Side-chain replacements in a nanobody against a RelE/ParE family toxin

The target is a type II toxin-antitoxin system RelE/ParE family toxin from Enterobacterales: MEWSRSARQDLADILLFIANDNPRAARKMKVLISEAILPAAEHPHIFRRGRVDGTHEIIVHPNYLLIYQVVAERIRVMRVLHARRRYP

The starting binder is a 120-residue nanobody (VHH): QVQLVESGGGLVQAGGSLRLSCAASGFDSEAAFFAWYRQAPGKQRELVAAIPIRQEPYYADFVKGRFTISRGNAKNTVYLQMNSLSVEDTAVYYCATKNLDEGGERRIYWGQGTQVTVSS

Predicted starting complex, target first:
């Protein structure tokens, strides 16, 4: 499993935004997101397909969506987005 | 302490049905993911079905619409309804989840398993 530059920046921005008001909530969010991706590392295809071919989506929190792609039977986290944000 | 307890296994004739139950405890929050695995004698443990907390279930290809995974009314309860069973479904069935431990290491938590035996 690896994180793209964009995904690392997305996560950092989310956690900094939360931490500005509530550092404990930011730490909990980091753990929650980290745990939500674990099943995909073992079983890359169990989550629903994303809007872009070769990608999948995980609803890691009611407000946040994680997008990953499957590369050579491993996963690469591409983005972490607010759930109502349009994409690609 | 995370604990997973399976129940509902037993002996059933081919074509029959069983419903497996899993009760999970020891989580700080709702688990993001539950799964059923099975292991037949001499074979490796294999995924049967999975249910993410906010998404539709996933089924292995060999399930072919015969099994249904669901969450129960009770918190952290998961079921596997197994219909149209065949001898090839004979195995020990395990409930599982994945979390990070206190050191940040990935951990798979397993129940004790429940035996399903399908006679011809």
């Amino acid at each position: 499993m690896e994180w793209s530059r964009s995904a690392r920046q997305d996560l950092a921005d989310i956690l900094l935004f939360i931490a500005n008001d509530n550092p404990r909530a930011a730490r909990k969010m980091k753990v929650l997101i980290s745990e939500a991706i674990l099943p995909a590392a073992e079983h890359p295809h169990i989550f629903r397909r994303g809007r872009v071919d070769g990608t999948h989506e995980i609803i890691v929190h009611p407000n946040y969506l994680l997008i990953y792609q499957v590369v050579a039977e491993r996963i690469r986290v591409m983005r972490v987005l607010h759930a109502r944000r349009r994409y690609p | 302490q995370v604990q997973l307890v399976e129940s509902g296994g037993g002996l059933v004739q081919a074509g029959g049905s069983l419903r497996l139950s899993c009760a999970a405890s020891g989580f700080d929050s709702e688990a993001a993911f539950f799964a059923w695995y099975r292991q037949a004698p001499g074979k490796q443990r294999e995924l049967v079905a999975a249910i993410p907390i906010r998404q539709e279930p996933y089924y292995a290809d060999f399930v072919k619409g015969r099994f249904t995974i669901s969450r129960g009314n009770a918190k952290n309860t998961v079921y596997l309804q197994m219909n149209s069973l065949s001898v090839e479904d004979t195995a020990v069935y395990y409930c599982a989840t994945k979390n990070l431990d206190e050191g940040g290491e990935r951990r798979i938590y397993w129940g004790q398993g429940t035996q399903v035996t399908v006679s011809s």

The site on the target combines a helical stretch (L32, S34, E35, A36, L38, P39, A41, E42), a loop (H43, I46, F47, R48) and a strand from E57 to H61, followed by P62. Numbering is sequential along each chain, without an antibody scheme. All structures and binding effects here are computed estimates that have not been tested in the lab. Each candidate is made from the incumbent, meaning the best design so far.

The first candidate carries N99R in CDR3. The starting design has no reliably modeled binding mode, so N99 has no contacts to describe. The replacement is predicted to stabilize the complex, and this candidate becomes the incumbent. R99 lies against target E35 and forms a salt bridge with it. A long, positive side chain probably supplies an anchor that the short, neutral asparagine cannot.

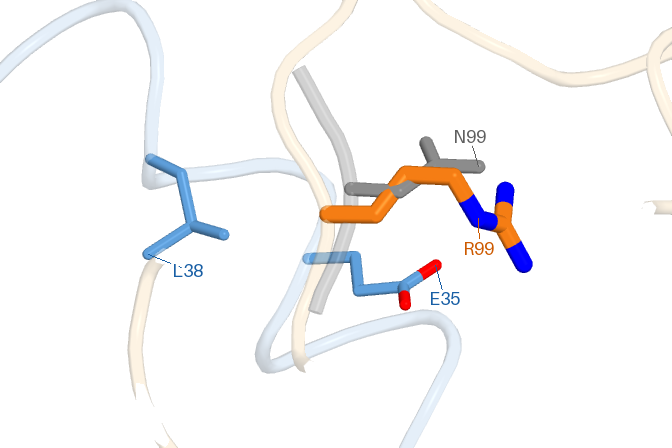
N99R near target E35 and L38, with the old side chain in gray, the new one in orange and target residues in blue. These views use one predicted model apiece and draw its polar contacts as dashes; the text counts only contacts that most of the models share.

Next is R106Y, at a CDR3 arginine that rests against target L38. This is predicted to destabilize the complex, so R106 stays. The tyrosine still touches L38, and the contacts alone do not explain the loss, though the missing charge or flexibility may matter.

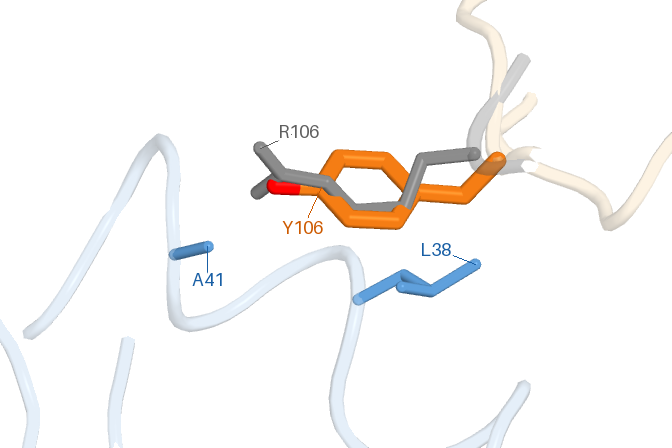
R106Y with target L38 and A41.

R99H replaces the arginine that pairs with target E35. The prediction is a less stable complex, and the incumbent stands. H99 keeps contact with E35 and hydrogen-bonds to it, while binder Q55 gains contact with target I58. Histidine is shorter and mostly neutral, so its hydrogen bond is probably a poor substitute for the salt bridge.

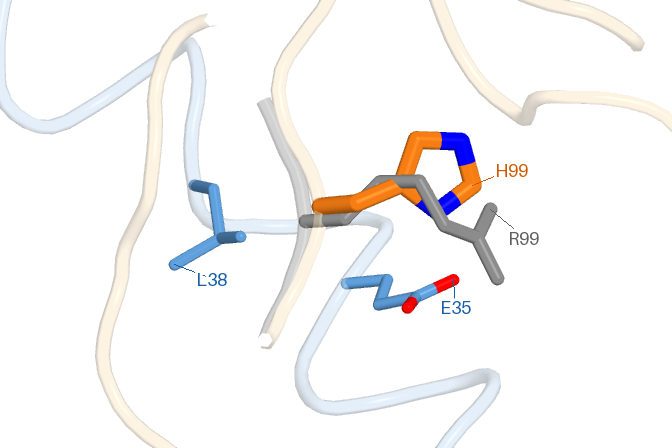
R99H beside target E35 and L38.

In CDR2, Q55I replaces a glutamine that hydrogen-bonds to the backbone of target E57 and I59. It is predicted to destabilize the complex greatly and is dropped. The nanobody no longer has a dependable placement on the target. Isoleucine's side chain cannot make hydrogen bonds, which suggests that the bonds to the strand help hold the binder in position.

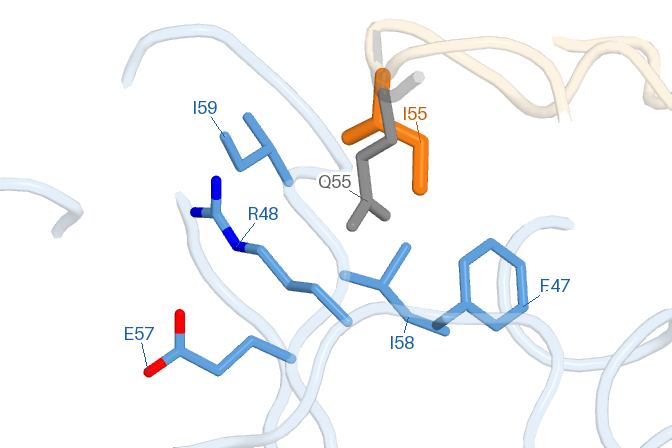
Q55I with target F47, R48, E57, I58 and I59.

R106L puts leucine in place of the arginine lying against target L38. A large destabilization is predicted, and the arginine is retained. No convincing binding mode emerges. Pairing leucine with leucine sounds reasonable, but this position may need a long, charged side chain for reasons the L38 contact does not reveal.

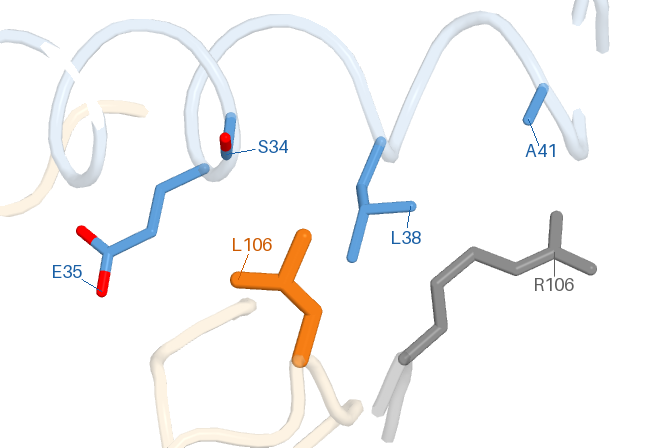
R106L near target S34, E35, L38 and A41.

I53V shortens a CDR2 residue that only grazes target A36, I59 and V60. Predicted stability is essentially unchanged, and the incumbent keeps I53. The valine makes no persistent contact with the target, so those glancing contacts seem to contribute little.

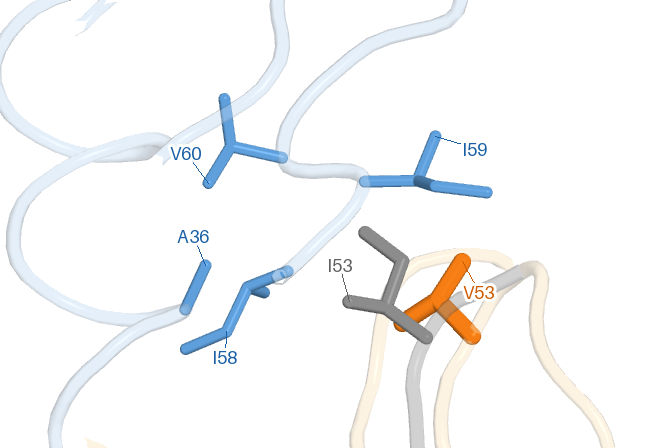
I53V with target A36, I58, I59 and V60.

Q55L returns to the glutamine bonded to the backbone of target E57 and I59. The complex is predicted to be much less stable, so Q55 remains. As with isoleucine, the binder cannot be placed with confidence. Leucine is close to glutamine in size, which points to the missing amide as the likely cause.

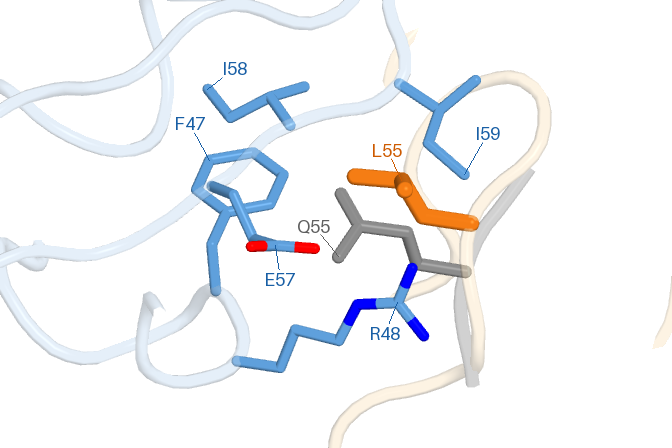
Q55L among target F47, R48, E57, I58 and I59.

Y58I changes a CDR2 tyrosine that sits against target I46. The replacement is predicted to destabilize the complex and is not kept. I58 still reaches I46, but a broad aromatic ring may cover that side chain better than a smaller, branched group does.

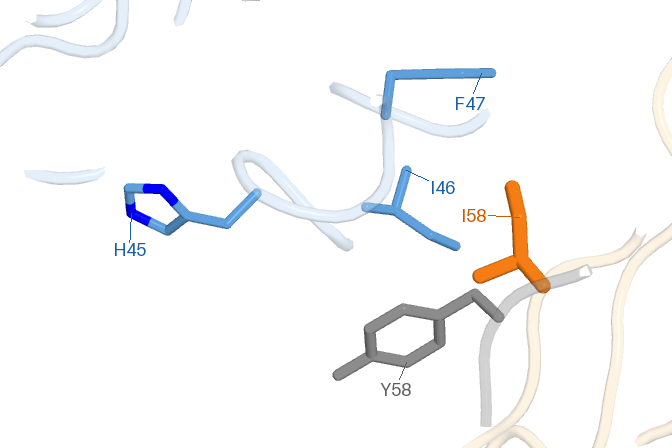
Y58I beside target H45, I46 and F47.

The next candidate combines F33W and Y58E. F33, in CDR1, contacts target P39 and I46, and Y58 also leans on I46. Together the replacements are predicted to destabilize the complex severely, and neither is carried forward. There is no trustworthy bound arrangement to inspect. Tryptophan could crowd the patch, or glutamate could put a charge against a nonpolar surface, but the effects cannot be separated.

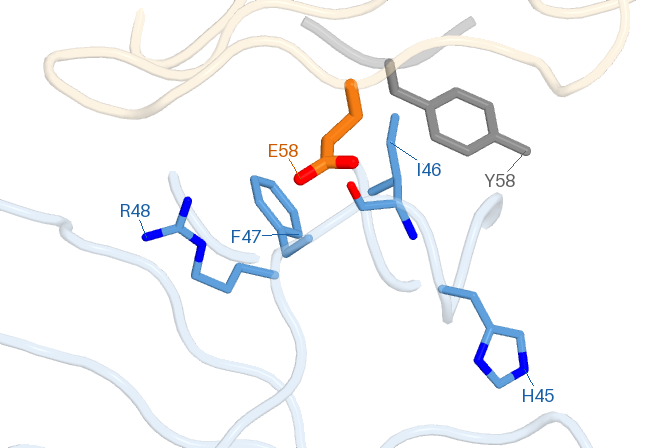
Y58E with target H45, I46, F47 and R48.

Another candidate pairs Q55K with R99M, changing both the glutamine bonded to the target strand and the arginine bridging to target E35. Strong destabilization is predicted, leaving the incumbent in place. The binder has no well-defined position. Lysine lacks the amide's ability to both donate and accept hydrogen bonds, and methionine lacks a charge, so either or both could be responsible.

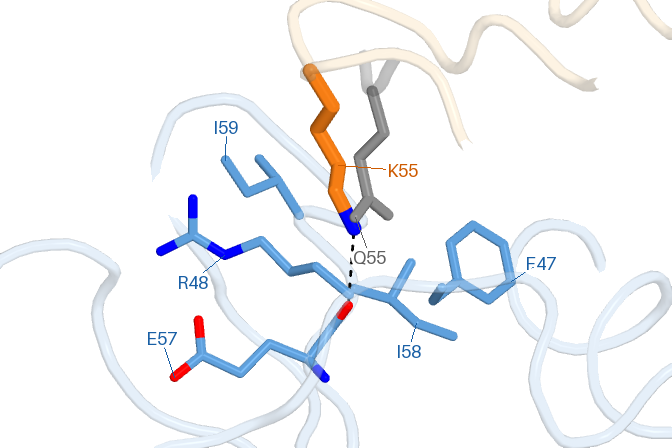
Q55K near target F47, R48, E57, I58 and I59.

R99E reverses the charge of the residue paired with target E35. This is predicted to destabilize the complex sharply, and R99 stays. No reliable binding mode remains, plausibly because an attraction to E35 has become a repulsion. That fits the pattern at position 99, where arginine does best, histidine holds on less well, and neither asparagine nor glutamate yields a clear placement.

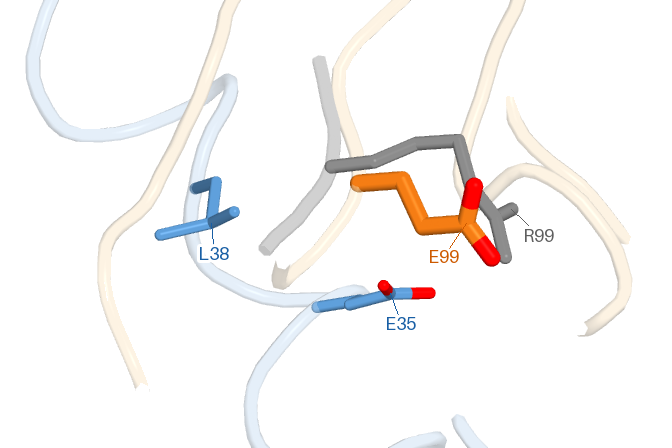
R99E laid onto the incumbent's pose, with target E35 and L38.

R54M alters a CDR2 arginine that contacts target I59, H61 and P62. The replacement is predicted to stabilize the complex, giving a new incumbent with N99R and R54M. M54 keeps I59 and P62 but gives up H61, and binder Q55 gains contact with target I58. Methionine probably suits this largely nonpolar spot because it offers a flexible chain without a charge that must shed water.

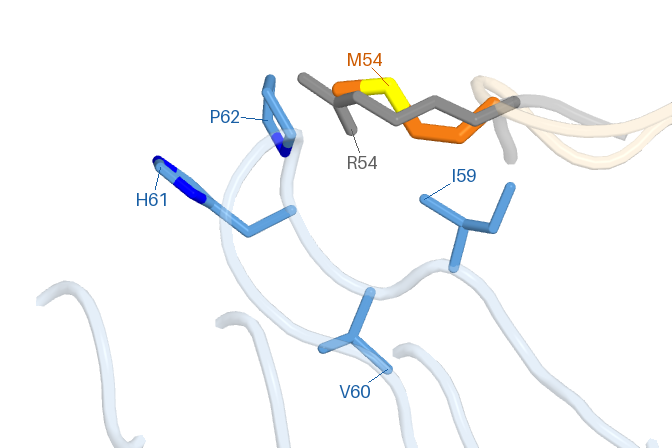
R54M with target I59, V60, H61 and P62.

E56Y replaces a CDR2 glutamate in marginal contact with target R48. Predicted stability falls, so E56 is kept. The tyrosine finds no lasting partner on the target. The glutamate may offer a useful electrostatic attraction to R48 even without a steady salt bridge.

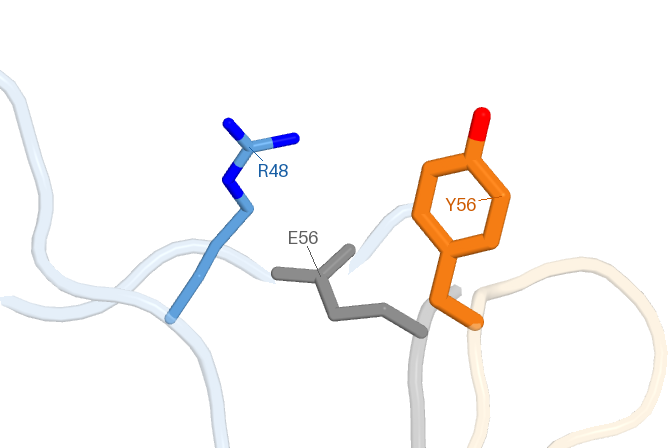
E56Y beside target R48.

M54V and R99H come together, at residues that contact target I59 and P62 and bridge to target E35, respectively. The pair is predicted to destabilize the complex greatly and is discarded. V54 touches target I59, H61 and P62, H99 contacts and hydrogen-bonds to E35, and binder L47 gains target I46. Added contacts evidently need not mean a better design. The lost salt bridge probably contributes, since R99H alone was unfavorable earlier, but valine's share is not isolated.

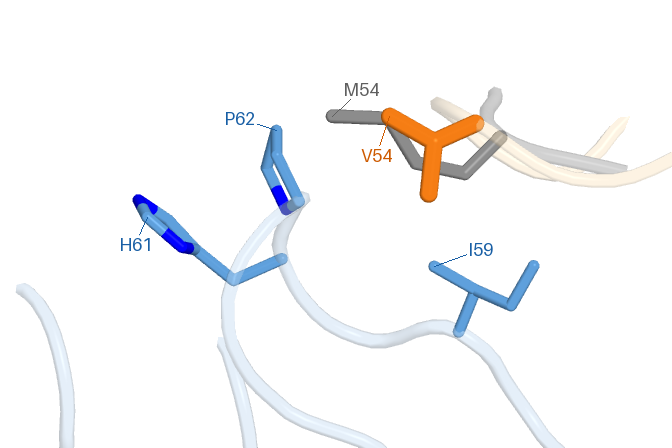
M54V with target I59, H61 and P62.

F34M and K98Y also come as a pair. Binder F34, in CDR1, has no persistent target contact, while K98, in CDR3, touches target L38 and forms a salt bridge with target E42. This candidate is predicted to stabilize the complex greatly, and both replacements join the incumbent. M34 likewise has no steady partner, whereas Y98 lies across target L38, P39 and E42. Elsewhere, binder F33 gains target F47, binder L47 gains target I46, and binder R106 gains target A41. Broader packing at position 98 may seat the nanobody better, but an indirect effect of M34 cannot be excluded.

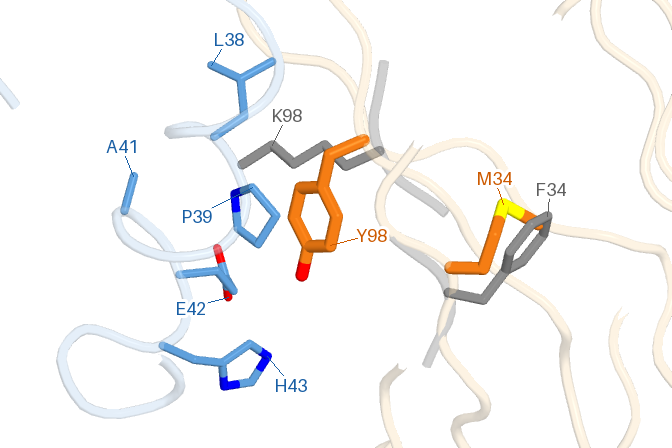
K98Y and F34M with target L38, P39, A41, E42 and H43.

Y98I then replaces the tyrosine covering target L38, P39 and E42. It is predicted to leave stability about the same, so Y98 stays. I98 touches the same residues. Binder Y37, I53 and Q55 gain packing against target H43, V60 and F47, respectively, while binder L47 loses target I46 and binder L100 loses target S34. Nonpolar bulk appears to be enough here, without a ring or hydroxyl.

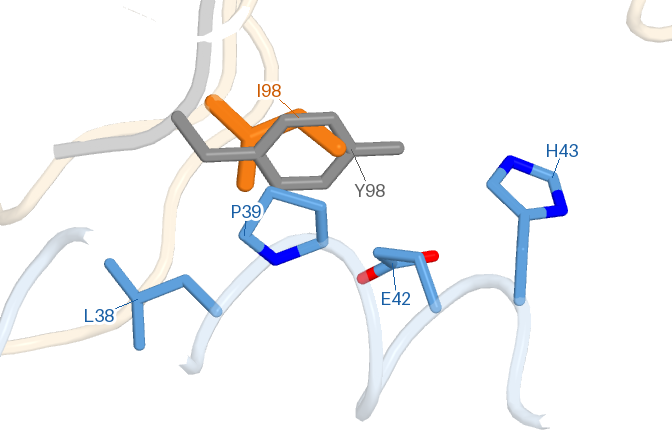
Y98I near target L38, P39, E42 and H43.

R106K changes an arginine that now contacts target L38 and A41 and forms a salt bridge with target E42. The predicted effect is neutral, and the incumbent keeps R106. K106 lies against L38 and E42 and preserves the salt bridge, though not the A41 contact. Set beside the earlier tyrosine and leucine results, this suggests that a long, positive side chain is what counts.

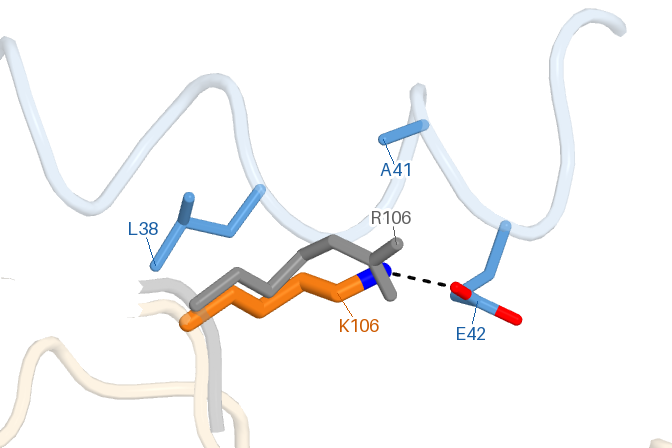
R106K with target L38, A41 and E42.

The best design overall carries F34M, R54M, K98Y and N99R. It has a confidently modeled interface and is predicted to form a far more stable complex than the starting nanobody. Its sequence is: QVQLVESGGGLVQAGGSLRLSCAASGFDSEAAFMAWYRQAPGKQRELVAAIPIMQEPYYADFVKGRFTISRGNAKNTVYLQMNSLSVEDTAVYYCATYRLDEGGERRIYWGQGTQVTVSS

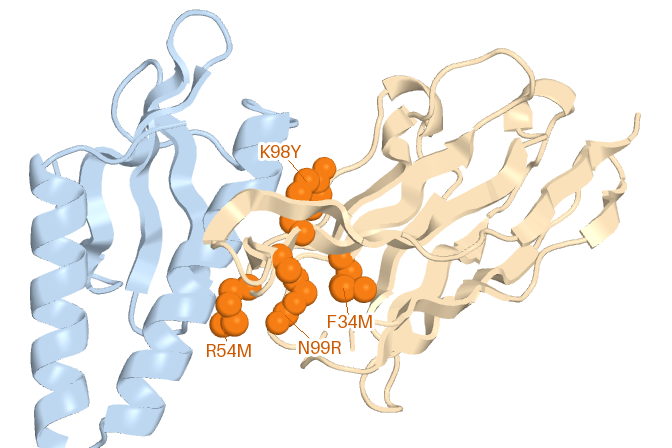
The whole final complex, with the target in pale blue, the binder in pale orange and the side chains that differ from the start as orange spheres.

For this target, the predictions favor specific polar anchors combined with nonpolar packing. Along the helical stretch, they favor arginine at binder position 99 for target E35, and arginine or lysine at 106 for target E42. Tyrosine or isoleucine at 98 covers target L38 and P39, although both were assessed only alongside M34. Binder L100, never varied, adds packing and a backbone hydrogen bond to target E35. At the strand, the preference is for glutamine at 55, bonded to the backbone of target E57 and I59, and methionine at 54, against target I59 and P62.

The target loop around I46 and F47 is met by binder F33, L47, P52 and Y58, with tyrosine preferred over isoleucine at 58, while framework Y37 hydrogen-bonds to target H43. Binder position 53 tolerates valine. The predictions argue against aliphatic residues at 55, removing the positive charge at 99 or 106, trading E56 for tyrosine, and combining F33W with Y58E.